# Side-chain changes in a minibinder against a Bacteroidales VOC family protein

The starting design is a 79-residue minibinder: SGELEEEEIEKLIRFLEQVLEMVEFFLKHGYEDMFNSEAEVIRFFRGLIRMNGYDIDFPDDITLEELAELLEELIEELR

Its target is a VOC family protein from Bacteroidales: MRKINHIGIPVQQPVPGEVYNEGMKVYLTDFAQSPNKIEFLRFDKDSWMPEKIQKLAHIAYEVDDLDKELENAKVLLPKTVVNESLTIAFIEEEGIALELMQFN

This is the structural model for those sequences.
Amino acid sequence: MRKINHIGIPVQQPVPGEVYNEGMKVYLTDFAQSPNKIEFLRFDKDSWMPEKIQKLAHIAYEVDDLDKELENAKVLLPKTVVNESLTIAFIEEEGIALELMQFN
Amino acid sequence: SGELEEEEIEKLIRFLEQVLEMVEFFLKHGYEDMFNSEAEVIRFFRGLIRMNGYDIDFPDDITLEELAELLEELIEELR
């Protein structure tokens, strides 16, 4: 079961309301304030994020069973624990990145 | 203070084990679906480690195999 959490769109120009995230070296808009759940991302040139992720739009889905979603998937980034409540992974489908989010 | 240090050490061990699992995934399956080079993979892991509040010293040209070995050694030393 996949439920849309947000849509990430990389941009090259500043967007109103963006805030810098020092850890990821990216300017982000708050998708919680977006009526369409859009997160704009403007990566700093010093960003350590993979170049492919920096260029692709992504859909972030909440999923019930992350391990099941990753079976036979084209895995871009394997499971990463973000915090005590959230594990994510990235897969590729239809030429775009999908962020899969499992909340605990 | 000793209990707090012990809890922080256990958090670090769990984090290092997760990073090691990711490194082993790329060693087993390859990284070319996401990364253009091994150097880009190493840069990613350095950034991930630093974002999580840790500063682990290794050269920019470390290989994935060497990074896995380093992580295994660190985990063992912390236990």

The binder's first helix lies along target Val75, Pro78, Thr80 and Val81. The following loop sets Met34 and Phe35 against target Pro50, and the second helix gathers around target Trp48.

All structures, and all verdicts on whether binding rises, falls or holds, are computed rather than measured. Each variant is made from, and compared with, the template, meaning the best design so far.

## Phe26Ile

What does trading a ring for a branched side chain do in helix 1?

Prediction: A large gain. Either residue touches target Pro78, but binder Met34 shifts from target Pro50 toward Val75 and Pro78, so the smaller side chain may let the loop settle differently. This variant becomes the template.

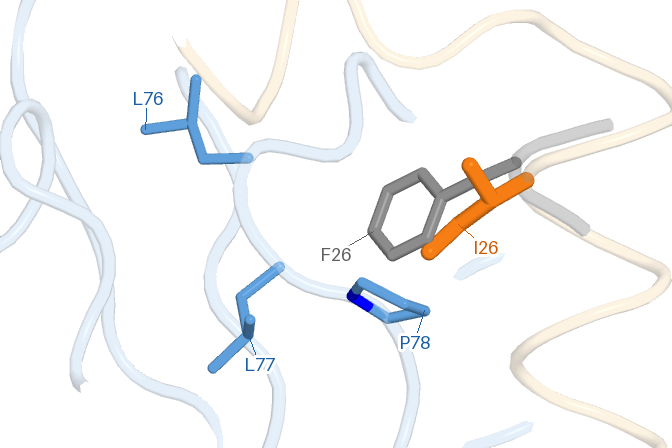
Phe26Ile, with the old side chain gray, the new one orange, and target Leu76, Leu77 and Pro78 blue. These views use one predicted model apiece and draw its polar contacts as dashes; the text follows the consensus of the predictions, so the two can differ.

## Phe35Arg

Does arginine suit this loop position?

Prediction: Binding is sharply reduced. Phe35 rests on target Pro50, whereas the variant cannot be placed reliably. A charged group probably suits this nonpolar patch poorly.

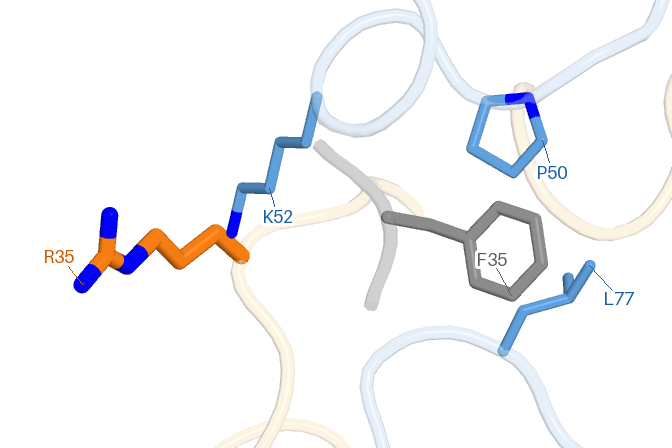
Phe35Arg overlaid on the template's pose, near target Pro50, Lys52 and Leu77.

## Glu10Arg and Leu48Val

What follows from reversing a charge in helix 1 and shortening a side chain in helix 2?

Prediction: Binding is essentially unchanged, and the template stays. Neither residue at position 10 holds a target contact, and valine keeps leucine's contacts with target Trp48 and Thr80.

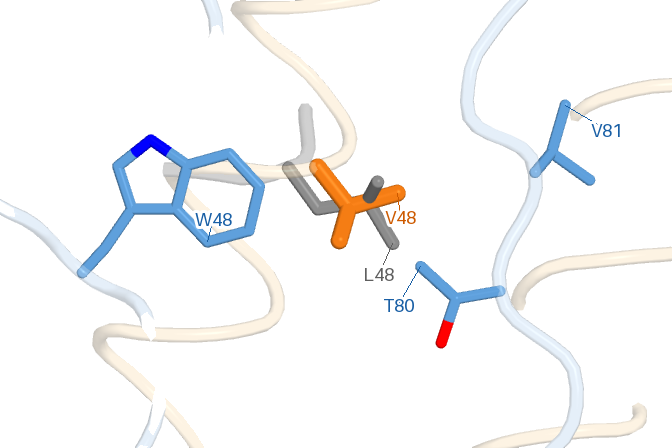
Leu48Val beside target Trp48, Thr80 and Val81.

## Glu40Ile and Phe44Leu

How does helix 2 take two aliphatic replacements?

Prediction: The variant scores far below the template and has no dependable pose. Glu40 hydrogen-bonds to the backbone of target Glu51, which an isoleucine side chain cannot do, and Phe44 covers target Trp48, Pro50 and Leu77. Either change could be responsible.

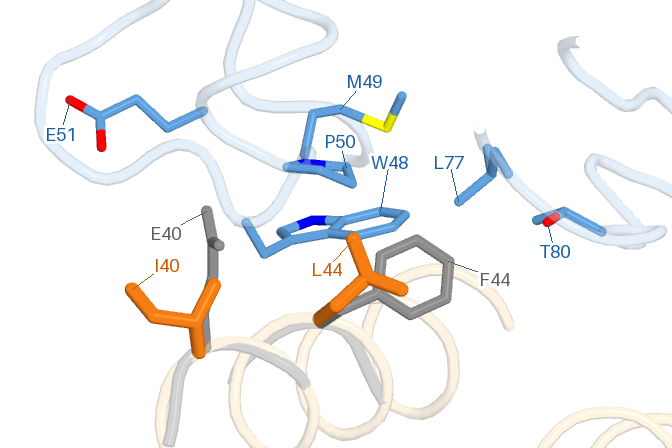
Glu40Ile and Phe44Leu overlaid on the template's pose, near target Trp48, Pro50, Glu51 and Leu77.

## Ile26Val and Glu32Phe

What if position 26 shrinks while the loop gains a ring?

Prediction: A large loss. Val26 lets go of target Pro78, and Glu32's backbone hydrogen bond to target Lys52 disappears. Phe32 takes up target Val75 and Pro78 as binder Met34 leaves them, suggesting that the ring displaces existing packing.

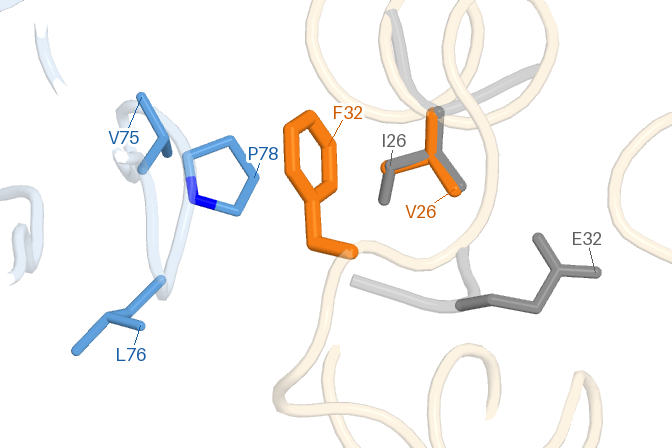
Ile26Val and Glu32Phe near target Val75 and Pro78, with the old binder overlaid on the new pose.

## Lys11His and Gly47Trp

How does a new ring in each helix fare?

Prediction: The pair is strongly unfavorable, leaving the binder's placement uncertain. Lys11 forms a salt bridge with target Glu84, which a mostly neutral histidine is unlikely to keep. Gly47 only grazes target Trp48, but there may be no room for tryptophan.

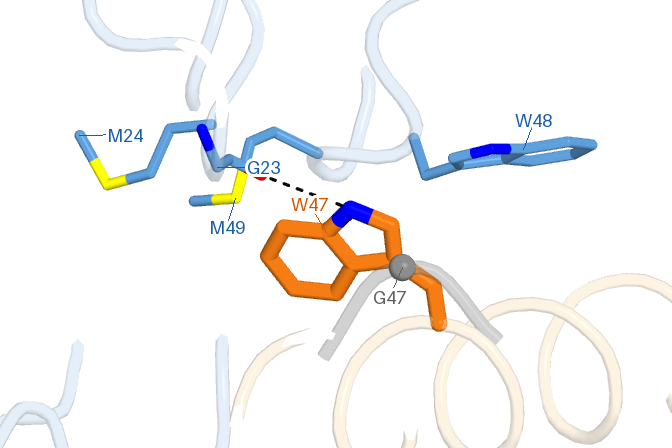
Gly47Trp near target Gly23, Met24, Trp48 and Met49.

## Leu48Ile and Met51Ser

What do a leucine isomer and a small polar residue do in helix 2?

Prediction: They diminish binding. Ile48 preserves leucine's contacts, but where Met51 spans target Gly23, Met24, Trp48 and Val82, serine reaches only Gly23. That lost packing is the likelier cause.

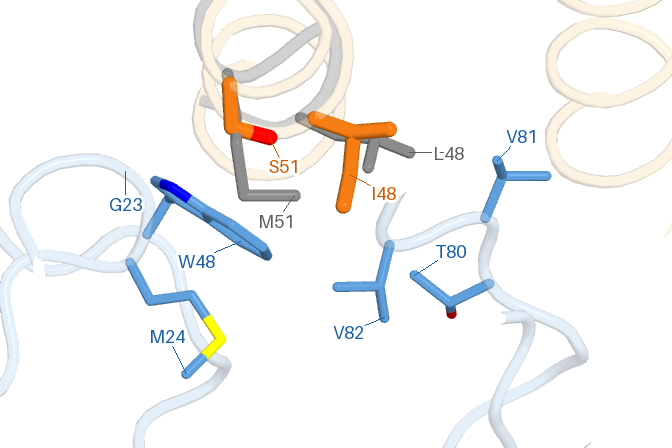
Leu48Ile and Met51Ser among target Gly23, Met24, Trp48, Thr80 and Val82.

## Phe25Tyr and Leu48Val

What happens when valine at 48 accompanies an added hydroxyl in helix 1?

Prediction: Binding is improved, and both changes enter the template. Tyr25 still meets target Val75 and Pro78. Val48 keeps target Trp48 but cedes Thr80 to binder Phe44, while binder Asn52 gains a hydrogen bond to the backbone of target Val81. Valine's earlier neutral showing points toward tyrosine or the combination.

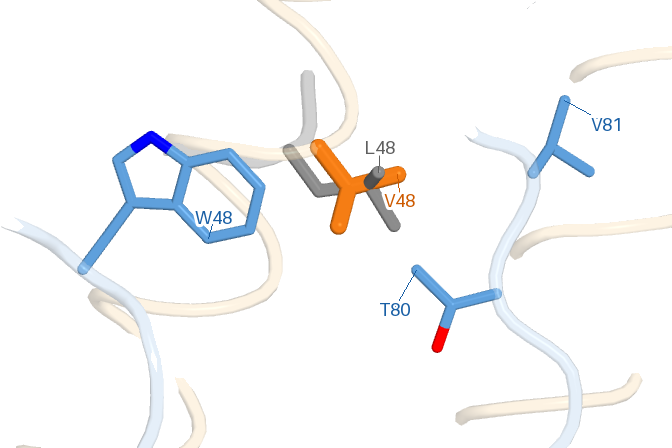
Leu48Val with target Trp48, Thr80 and Val81.

## Glu40Asp and Phe44Ser

How do two shorter, polar side chains behave in helix 2?

Prediction: The variant scores level with the template, which is retained. Glu40's hydrogen bond and Phe44's packing vanish, but Ser44 hydrogen-bonds to the backbone of target Trp48. The binder also shifts, exchanging Lys11's salt bridge to target Glu84 for one between its Arg14 and target Asp67. These new contacts may compensate.

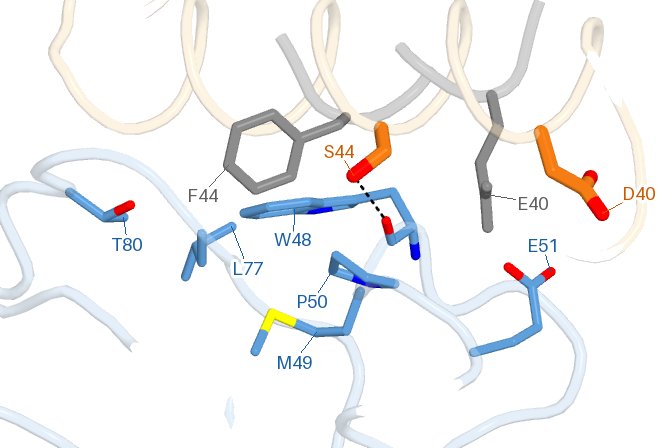
Glu40Asp and Phe44Ser facing target Trp48, Pro50, Glu51 and Leu77.

## Ile26Phe

What does restoring the original ring do in this template?

Prediction: Binding is greatly reduced. Position 26 still touches target Pro78, but binder Met34 moves from target Val75 and Pro78 to Lys52 and Ile53, again suggesting that this position influences the loop.

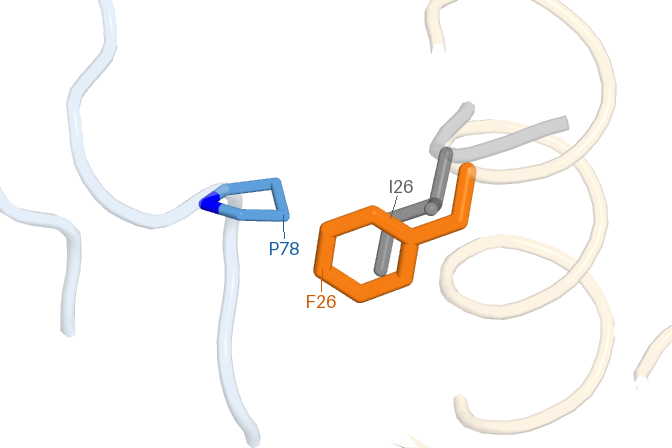
Ile26Phe beside target Pro78.

## Gln18Ser and Gly47Trp

What comes of trimming helix 1 while adding bulk to helix 2?

Prediction: A large loss, with no trustworthy pose. Serine may fall short of target Val81, which Gln18 touches. Both variants carrying Trp47 fare badly, hinting at crowding near target Trp48, although neither isolates that change.

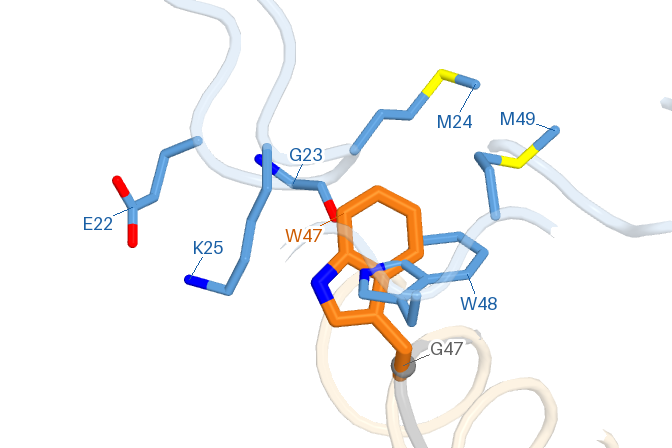
Gly47Trp overlaid on the template's pose, near target Gly23, Met24 and Trp48.

## Tyr25Met and Glu32Pro

How do a flexible side chain in helix 1 and a proline in the loop compare with the template?

Prediction: They score far below it, and no clear binding arrangement emerges. Methionine removes the ring lying on target Val75 and Pro78, while proline may distort the backbone that hydrogen-bonds to target Lys52.

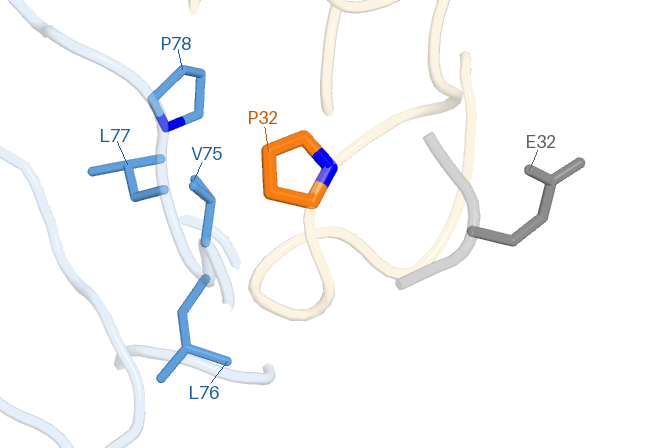
Glu32Pro overlaid on the template's pose, near target Val75 through Pro78.

## Glu10Arg

Does this helix 1 charge reversal matter alone?

Prediction: Binding is about the same, consistent with neither side chain steadily engaging the target. The template keeps Glu10.

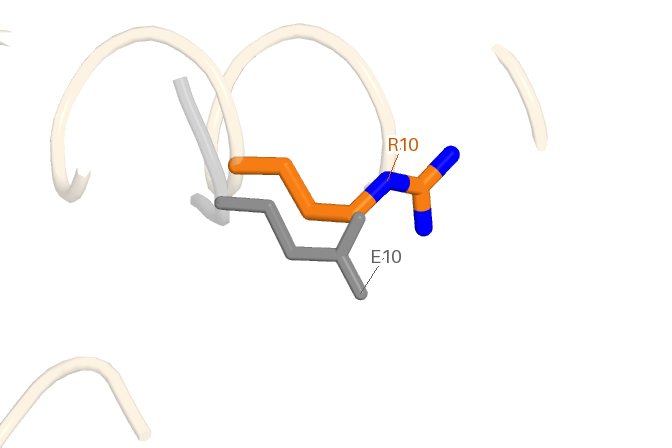
Glu10Arg, with no target residue near enough to draw.

## Ile26Phe and Phe45Thr

What if helix 1 regains its ring while helix 2 gives one up?

Prediction: The pair boosts binding and is carried forward. Phe26 touches target Pro78, and binder Met34 moves to target Lys52, Ile53 and Leu56. Since Ile26Phe alone is strongly unfavorable in the same template, Thr45 makes the difference here. Neither residue at 45 has a steady target contact, so the effect is presumably indirect, perhaps through the binder's own packing.

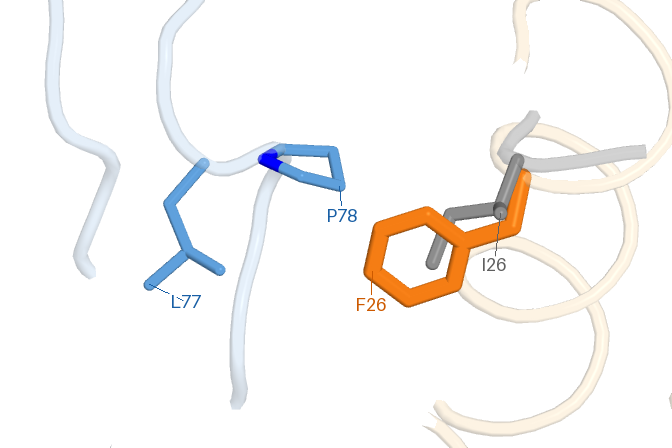
Ile26Phe next to target Leu77 and Pro78.

## Tyr25Phe and Arg43Val

What is the effect of removing a hydroxyl from helix 1 and a charge from helix 2?

Prediction: No appreciable difference, so the template stands. Phe25 keeps tyrosine's contacts, and Val43 still leans on target Trp48. Arginine's hydrogen bonds to the backbone of target Asp46 and Ser47 appear dispensable.

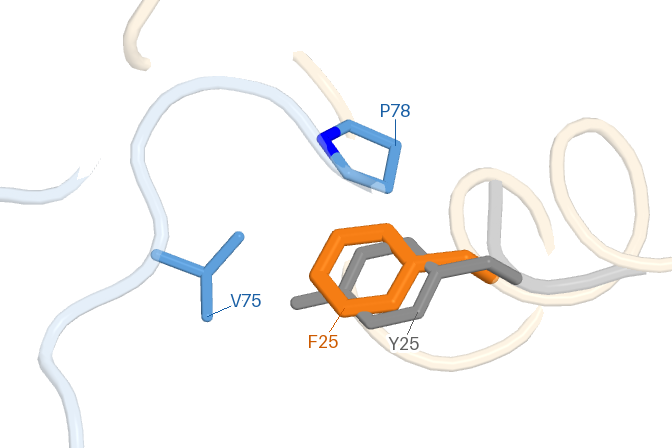
Tyr25Phe against target Val75 and Pro78.

## Phe35Trp and Val48Glu

How do a larger loop ring and an acid in helix 2 fare?

Prediction: They are strongly unfavorable, and the pose is unresolved. Tryptophan may overfill Phe35's place on target Pro50 and Leu77, while glutamate brings charge to where valine meets target Trp48 and Thr80.

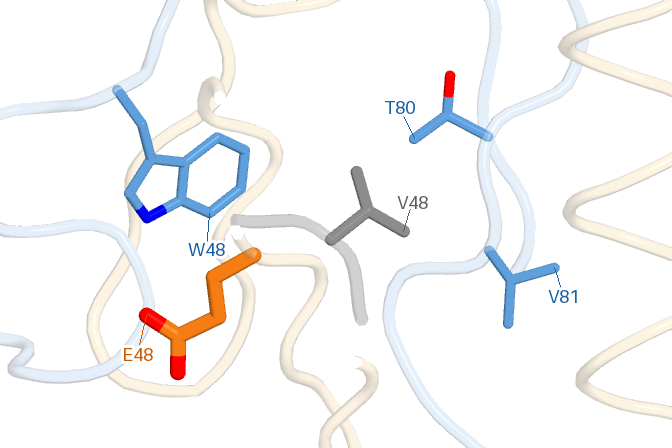
Val48Glu overlaid on the template's pose, near target Trp48, Thr80 and Val81.

## Val48Ala

What happens when this helix 2 side chain shrinks further?

Prediction: A large loss. Alanine touches target Trp48 but no longer Thr80, and a lone methyl group probably fills too little of the space between them.

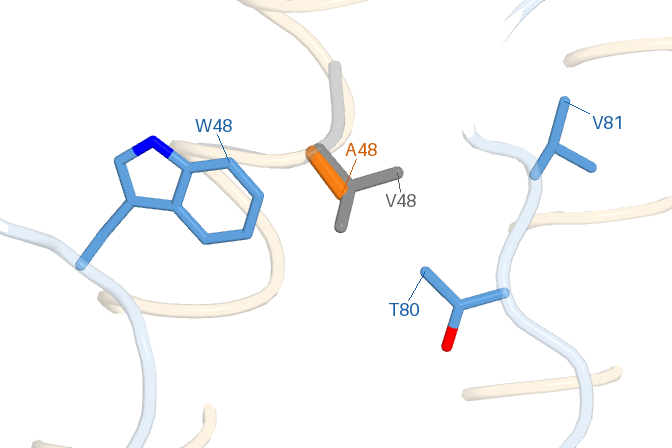
Val48Ala beside target Trp48, Thr80 and Val81.

## Phe15Glu and Met51Leu

What do an acid in helix 1 and a branched residue in helix 2 bring?

Prediction: Binding is greatly diminished. Leu51 keeps all of methionine's partners, whereas Glu15 loses phenylalanine's contact with target Val81. Binder Met22 and Phe44 also leave target Thr80, and binder Glu21 loses its salt bridge to target Lys79. Glu15 is the stronger suspect, though it is not tested alone.

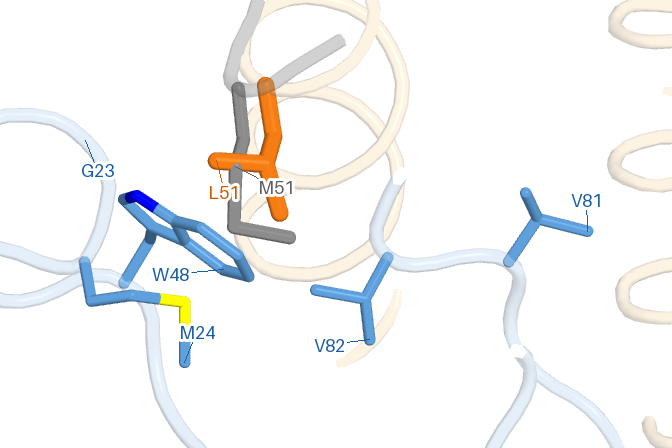
Met51Leu among target Gly23, Met24, Trp48 and Val82.

## Phe25Tyr, Phe45Thr and Leu48Val together

The best design carries these three net changes, and its predicted binding is far above that of the start: SGELEEEEIEKLIRFLEQVLEMVEYFLKHGYEDMFNSEAEVIRFTRGVIRMNGYDIDFPDDITLEELAELLEELIEELR

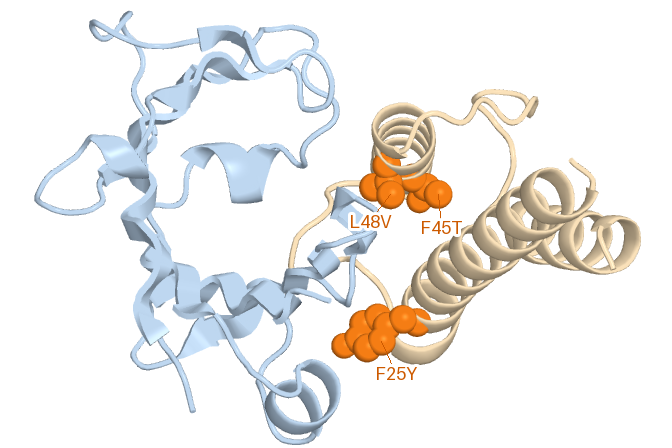
The final complex, with the target pale blue, the binder pale orange, and Phe25Tyr, Phe45Thr and Leu48Val as orange spheres.

## What this target wants

The predictions favor nonpolar cover over target Trp48, Pro50 and the stretch from Val75 to Val82. On the binder, that means an aromatic ring at 25, phenylalanine at 15 and 35, valine or leucine at 48, and a long nonpolar residue such as methionine at 51. Several of these preferences rest on paired changes.

Other choices depend on context. Isoleucine is favored at binder position 26 while Phe45 is present, but Phe26 with Thr45 scores higher still. Glu40 and Phe44 can give way to aspartate and serine in a shifted pose, whereas isoleucine and leucine are disfavored. Positions 10 and 43 appear tolerant.

The predictions argue against arginine at binder position 35 and alanine at 48. Less directly, they disfavor acids at 15 or 48, serine at 51, tryptophan at 35 or 47, and proline or phenylalanine at 32.